The binder covered a patch near the C-terminal end of the DUF1492 domain-containing protein from Mogibacterium diversum, made up of a short loop and the helices on either side of it. The patch combined exposed aromatic rings and small polar side chains with several lysines and acidic residues. All structures here were modelled, and every verdict on binding came from a prediction, not a measurement.

Target sequence: MNINKYLMQIRFLNRKIRRLRADIEILREHCDLCAIELDPNKVQKSRNFSNPIDYVIDKERELNDAIREVDNKRSEIIKMIELVENPKAYEILYMYYVQEYEMKTICEILDITYSWGYKLKKTGLDIIRQKTTQ

Starting binder sequence: GYMKRIVLFELQQALNEAEGAGDYAFAQEVKDMMDAVRAAPSEESLLLLLRFFIAEESGVDDEDEVRRIVQMVIDQGDRRMQ

Predicted structure:
């Protein structure tokens, strides 16, 4: 199992959630404007709205599924990170995979070199990999 | 050159961190890398050495991400030496 890919699910899903929310907001605003008035440059795009309500509903369903998925995965991922008995490695993994900080920010907050910070991250992943291998 | 001094400064800091944490295996790897950096005949070979070191020690397999980490190491060293 690729431990990094598994732990990345929170970051991946939250990015997807942010994208879906932005898309839905734009679509809803456009549907409201179609009921009142059309942008001349969007008149031909209004014909692409033959099923605008169904498309918005599909996107909202996709959003809700992603939110539910991240909620289900969060506790599992935190439990895996808690397997890391190295305190500094634990802290880096939590900040990166759960709190979604970038490694640059983590190393600046912890006042450590990037070389050491990335080594600690790898150490933490190796500990999880060993403890979850059967 | 100046690049070599930046990289050696940052590697010395990483060595101090590893020794302080009791990670003597990593500390030895940093010492070996510092020796390789000192012997590097050009900036190009120095950057290649640093890329290999970062790829190995981070476990990152994305070449673009490794290059970004290398640049972050250099930038941090440059700031700290000023």
């Amino acid at each position: 199992m690729n431990i990094n890919k598994y732990l990345m699910q929170i970051r991946f899903l939250n990015r997807k959630i942010r994208r879906l929310r932005a898309d839905i907001e734009i679509l809803r605003e456009h549907c409201d404007l179609c009921a009142i008035e059309l942008d001349p440059n969007k008149v031909q795009k209004s014909r692409n709205f033959s099923n605008p309500i169904d498309y918005v509903i599909d996107k909202e369903r996709e959003l809700n599924d992603a939110i539910r998925e991240v909620d289900n995965k969060r506790s599992e991922i935190i439990k895996m990170i808690e397997l890391v008995e190295n305190p500094k490695a634990y802290e880096i993994l939590y900040m990166y995979y759960v709190q979604e900080y970038e490694m640059k920010t983590i190393c600046e907050i912890l006042d450590i070199t990037y070389s050491w910070g990335y080594k600690l991250k790898k150490t933490g992943l190796d500990i999880i990999r060993q403890k979850t291998t059967q | 050159g100046y690049m070599k001094r930046i990289v050696l400064f940052e590697l010395q800091q990483a060595l101090n961190e590893a020794e302080g944490a009791g990670d003597y295996a990593f500390a030895q790897e940093v010492k070996d890398m510092m020796d390789a950096v000192r012997a590097a005949p050009s900036e190009e070979s120095l950057l290649l050495l640093l890329r290999f070191f970062i790829a190995e020690e981070s476990g990152v397999d994305d070449e673009d991400e490794v290059r970004r980490i290398v640049q972050m190491v250099i930038d941090q060293g440059d700031r700290r030496m000023q």

The starting design was a helical minibinder of 82 residues. Its Glu17, Ala18, Ala21, Asp23 and Phe26 gathered around target Trp116, and Glu17 also hydrogen-bonded to target Thr113. Binder Ser58, Ile69 and Met72 lay against target Tyr118, while Met72, Val73 and Gln76 covered target Tyr114. Salt bridges joined binder Glu57 to target Lys119 and binder Arg80 to target Asp111. Each trial was made on the best design so far, called the parent, and compared with it.

In trial 1, what M72V did to predicted binding was reduce it sharply. Met72, on the binder's fourth helix, had rested against both Tyr114 and Tyr118 of the target, and with valine there the complex could not be modelled reliably. Methionine is long and flexible enough to follow the face of an aromatic ring. Valine, short and branched close to the backbone, probably could not reach as far, and it is also less comfortable in a helix.

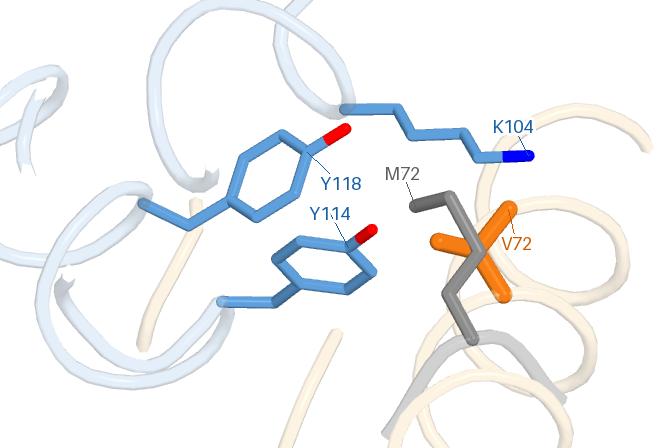
The M72V swap beside target Lys104, Tyr114 and Tyr118, with the old side chain in gray, the new one in orange and the target's residues in blue. Here and below, any dashes link polar atoms that lie close in one sampled model; the text counts only contacts that most of the models share.

Predicted binding after R79Q, in trial 2, was essentially unchanged. Arg79, further along the same binder helix, had only grazed target Glu108 and Tyr114, and glutamine made no lasting contact. The positive charge near Glu108 apparently contributed little, and the parent was kept.

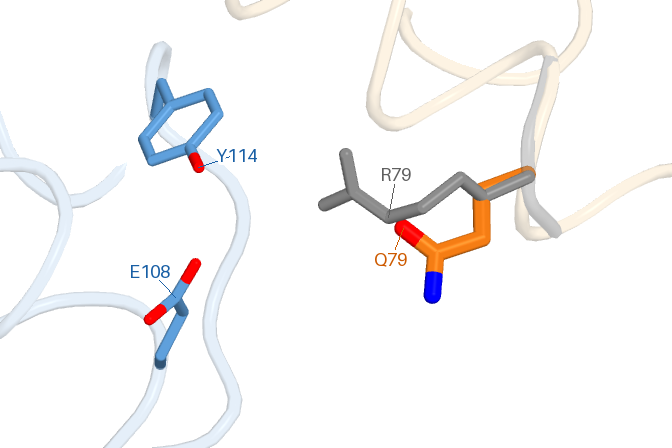
The R79Q swap with target Glu108 and Tyr114.

The E17Y variant of trial 3 showed a large loss of predicted affinity. Glu17, on the binder's first helix, had lain against target Ile112, Thr113 and Trp116, hydrogen-bonding to both the side chain and the backbone of Thr113. The tyrosine variant had no dependable placement on the target. A carboxylate can accept bonds from a hydroxyl and a backbone NH together, an arrangement that a bulky ring with one distant hydroxyl was unlikely to reproduce.

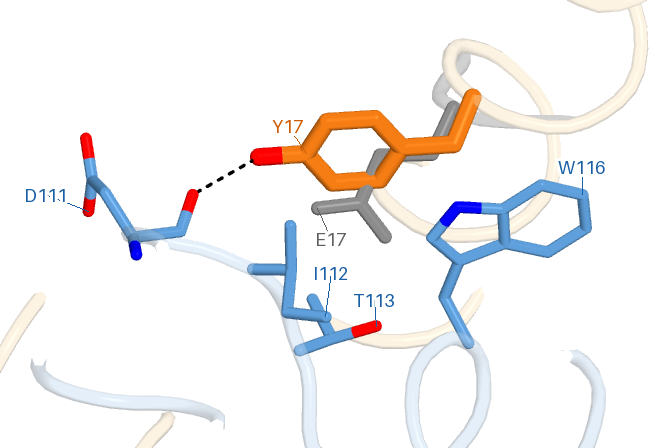
The E17Y swap with target Asp111, Ile112, Thr113 and Trp116.

Swapping in A18V for trial 4 left a much weaker binder, according to the prediction. Binder Ala18 had sat directly against target Trp116, and with valine the model no longer settled on a binding position. The likely reason was crowding: alanine let the indole ring come close to the helix, and two more methyl groups may have pushed it away.

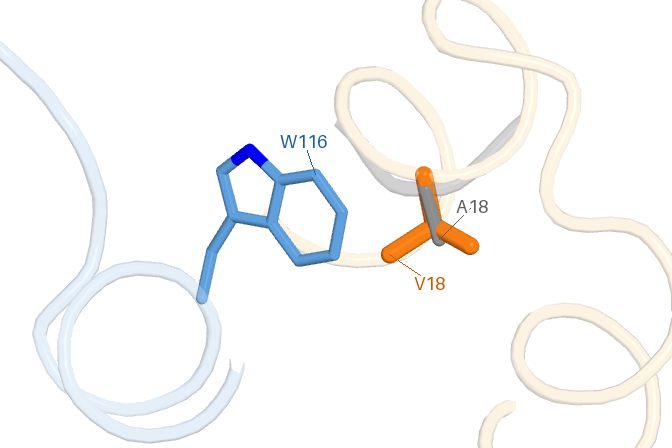
The A18V swap with target Trp116.

Once E17W was made in trial 5, the modelled interaction was severely undermined. As with tyrosine, no trustworthy complex emerged in place of the one where binder Glu17 held target Thr113. Tryptophan is larger still and its side chain has no good hydrogen-bond acceptor. The two results together suggested that aromatic surface was no substitute for a polar fit against the target's loop.

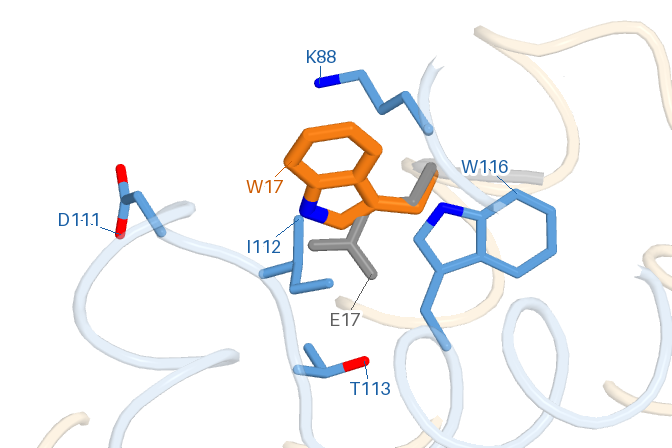
The E17W swap with target Lys88, Asp111, Ile112, Thr113 and Trp116.

Trial 6 brought in G59E and D61Y, which together hurt predicted binding badly. Both lay in the loop between the binder's third and fourth helices, where Gly59 had just brushed target Lys122 and Asp61 had no regular partner. The variant could not be placed with confidence, which such sparse contacts did not explain. Glycine can take backbone angles that other residues resist, so the loop may have changed shape, but neither swap was tested alone.

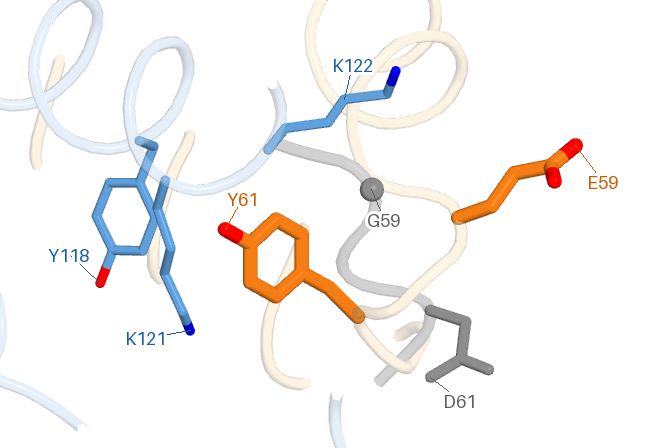
The G59E and D61Y swaps with target Tyr118, Lys121 and Lys122.

The effect of Q76L in trial 7 was to reduce predicted binding. Leucine lay against target Tyr114 just as binder Gln76 had, but binder Met72 lost its contact with target Tyr118. A more hydrophobic side chain thus brought no new partner. The position also faced the target's loop, whose polar backbone may have suited an amide better.

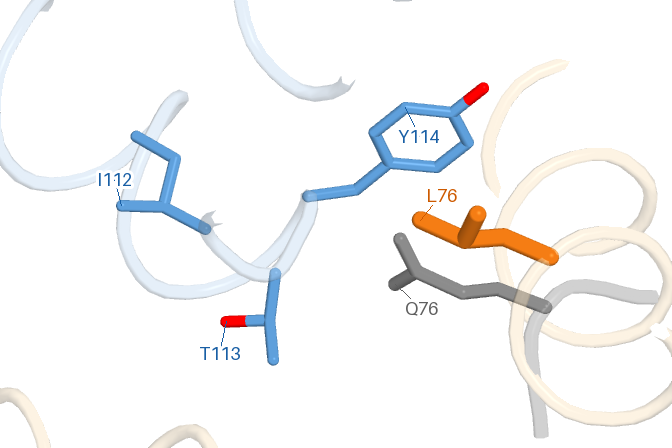
The Q76L swap with target Ile112, Thr113 and Tyr114.

Computed binding after M72F and R80A, in trial 8, was greatly reduced. The pair put a rigid ring where binder Met72 had fitted against the target's two tyrosines, and removed the salt bridge from binder Arg80 to target Asp111. No credible arrangement of the two chains resulted. A poor fit, the missing charge or both could have been responsible.

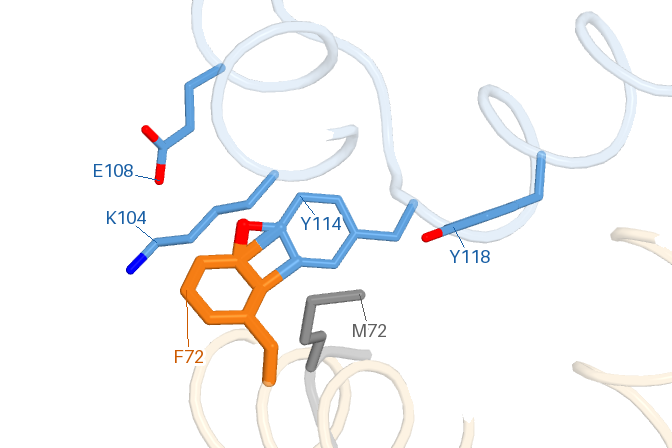
The M72F swap with target Lys104, Glu108, Tyr114 and Tyr118.

In trial 9, the E10Y variant showed a steep loss of predicted affinity. Glu10, on the binder's first helix, had made only glancing contact with target Thr113, yet tyrosine left the binder's position uncertain. Losing so slight a contact hardly accounted for this. More plausibly, the ring was too large for the space beside the target's loop.

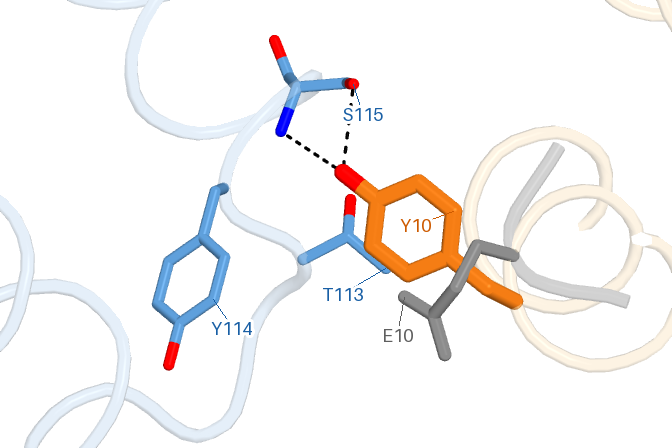
The E10Y swap with target Thr113, Tyr114 and Ser115.

Swapping in E10N for trial 10 gave a much stronger predicted binder. Asparagine itself only skimmed target Thr113 and Ser115, and the larger changes came elsewhere. Binder Ala14 now rested on Thr113, and binder Gln76 hydrogen-bonded to the backbone of target Ile112 and Tyr114, although Met72 lost touch with target Tyr118. A shorter, neutral side chain may have let the binder settle closer to the loop, which would also fit the result with tyrosine. This design became the parent.

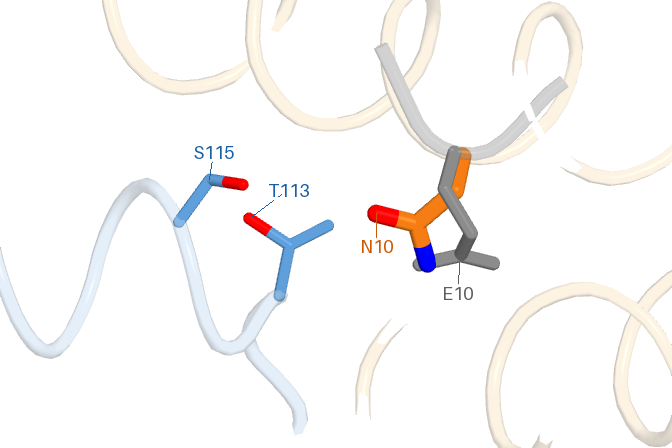
The E10N swap with target Thr113 and Ser115.

With Q76R and R80K made in trial 11, the predicted interaction was heavily undermined. Binder Gln76 had been bonded to the target backbone and nestled against Thr113 and Tyr114, while binder Arg80 paired with target Asp111. The variant yielded no reliable complex. Arginine is longer than glutamine and cannot accept hydrogen bonds, and lysine keeps arginine's charge without its reach or forked tip. The loss could not be assigned to either swap.

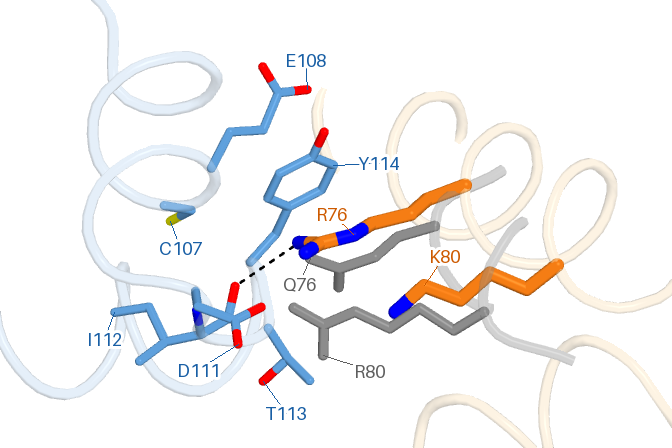
The Q76R and R80K swaps with target Cys107, Glu108, Asp111, Ile112, Thr113 and Tyr114.

Trial 12 turned to V60D, which hurt predicted binding. Neither valine nor aspartate at this binder loop position kept a contact with the target, so the interface offered no direct explanation. Val60 may have helped hold the loop against the rest of the binder, a job poorly suited to a charged side chain.

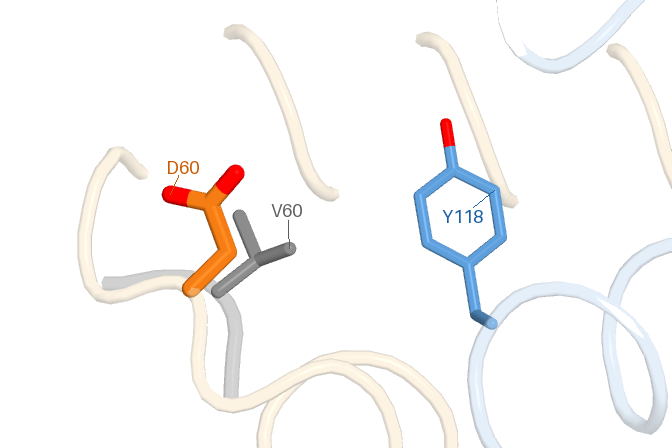
The V60D swap with target Tyr118.

What F53W and E57L did in trial 13 was improve predicted binding. Both sat on the binder's third helix. Phe53 had scarcely reached target Ser115, whereas tryptophan lay against it and formed a hydrogen bond, something an indole NH can do and a phenyl ring cannot. Leu57 also closed onto Ser115, giving up the salt bridge from Glu57 to target Lys119, and binder Gln76 lost its bond to the backbone of target Tyr114. Enclosing the serine apparently outweighed those losses, though the share of each swap was unknown. Both were carried into the new parent.

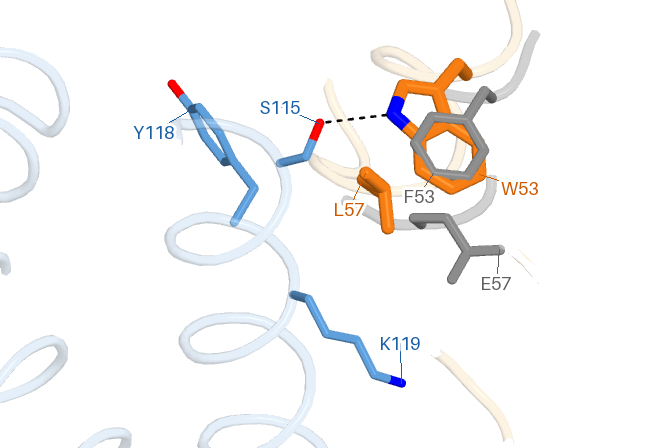
The F53W and E57L swaps with target Ser115, Tyr118 and Lys119.

Predicted binding after A14L and Q76E, in trial 14, was about the same. Binder Ala14 had touched target Thr113, while leucine reached Ser115 and Trp116 instead. Binder Glu76 lay against target Thr113 and Tyr114, and its backbone partner was Tyr114 where glutamine's had been Ile112. Elsewhere, binder Glu17 lost contact with target Ile112, Asp23 with Trp116, and Trp53 no longer hydrogen-bonded to Ser115. Gains and losses seemed to cancel, and the parent stayed.

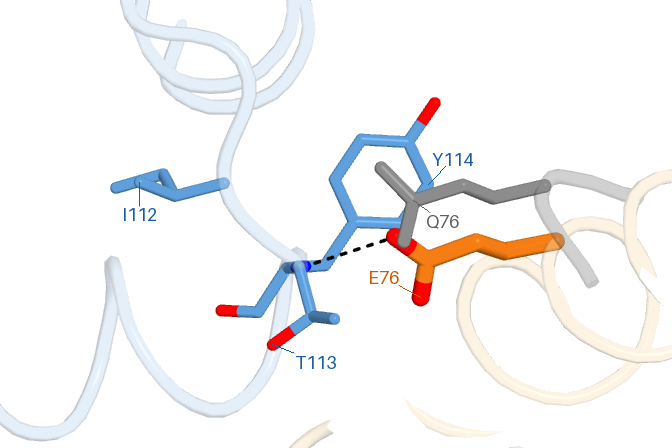
The Q76E swap with target Ile112, Thr113 and Tyr114.

The variant with G59E and V60D, in trial 15, showed a large loss of predicted affinity. Neither binder position held a contact with the target before or after, yet the binder docked differently. As in the earlier trials on this loop, the effect was presumably indirect, perhaps because added acidic residues next to Asp61 disturbed the turn that positioned the neighbouring helices.

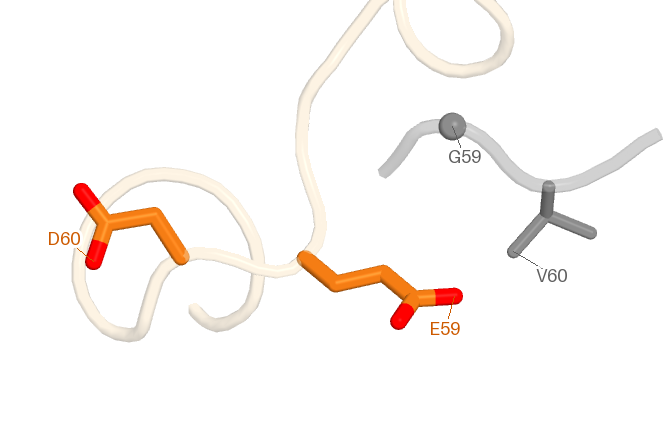
The G59E and V60D swaps, with the old binder laid onto the new pose and no target residue close enough to be drawn.

Swapping in Q76E alone for trial 16 left a weaker predicted binder. Binder Glu76 still lay against target Tyr114 but lost the hydrogen bond to the backbone of Ile112. Glutamine's amide can donate to a backbone carbonyl, which a charged carboxylate cannot. Since the same swap had broken even alongside A14L, the leucine may have compensated for it there, although A14L was never tried by itself.

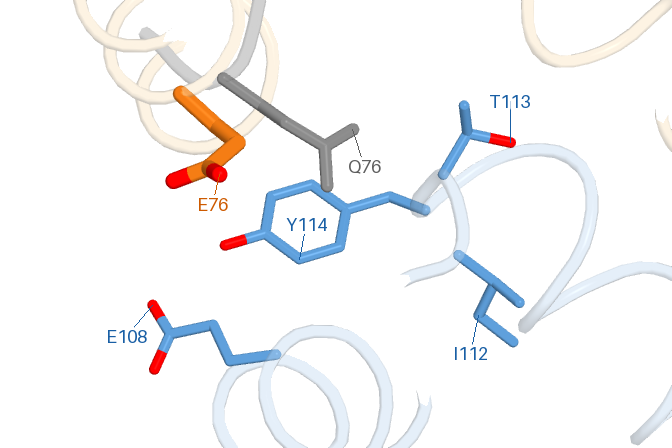
The Q76E swap with target Glu108, Ile112, Thr113 and Tyr114.

The best design overall came from trial 13 and carried E10N, F53W and E57L. It was predicted to bind far better than the start, with a confidently modelled interface that also included a salt bridge from binder Glu56 to target Lys122 and contact between binder Met72 and target Lys104.

Final binder sequence: GYMKRIVLFNLQQALNEAEGAGDYAFAQEVKDMMDAVRAAPSEESLLLLLRFWIAELSGVDDEDEVRRIVQMVIDQGDRRMQ

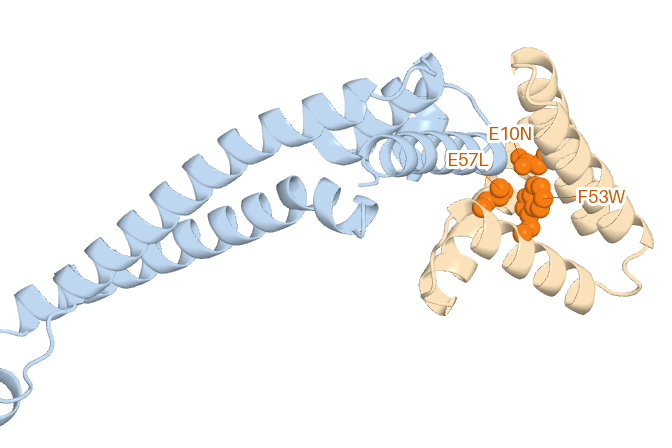
The whole final complex, with the target in pale blue, the binder in pale orange and the side chains that differ from the start as orange spheres.

Against this target, the predictions favored a precise polar fit to the loop and close cover of the aromatic rings beside it. On the binder, that meant glutamate at 17 to bond with target Thr113, glutamine at 76 to bond with the target backbone, and a short, neutral asparagine at 10. They favored a small alanine at 18 against target Trp116, a flexible methionine at 72 against target Tyr114, and tryptophan at 53 together with leucine at 57 around target Ser115. Binder Arg80 kept its pairing with target Asp111 but was never varied alone, while Arg79 appeared dispensable. The changes to avoid, on these predictions, were aromatic rings at binder positions 10 and 17, valine at 18 or 72, loss of the amide at 76 without a compensating change, and new acidic residues at 59 and 60, in a loop that mattered despite hardly meeting the target.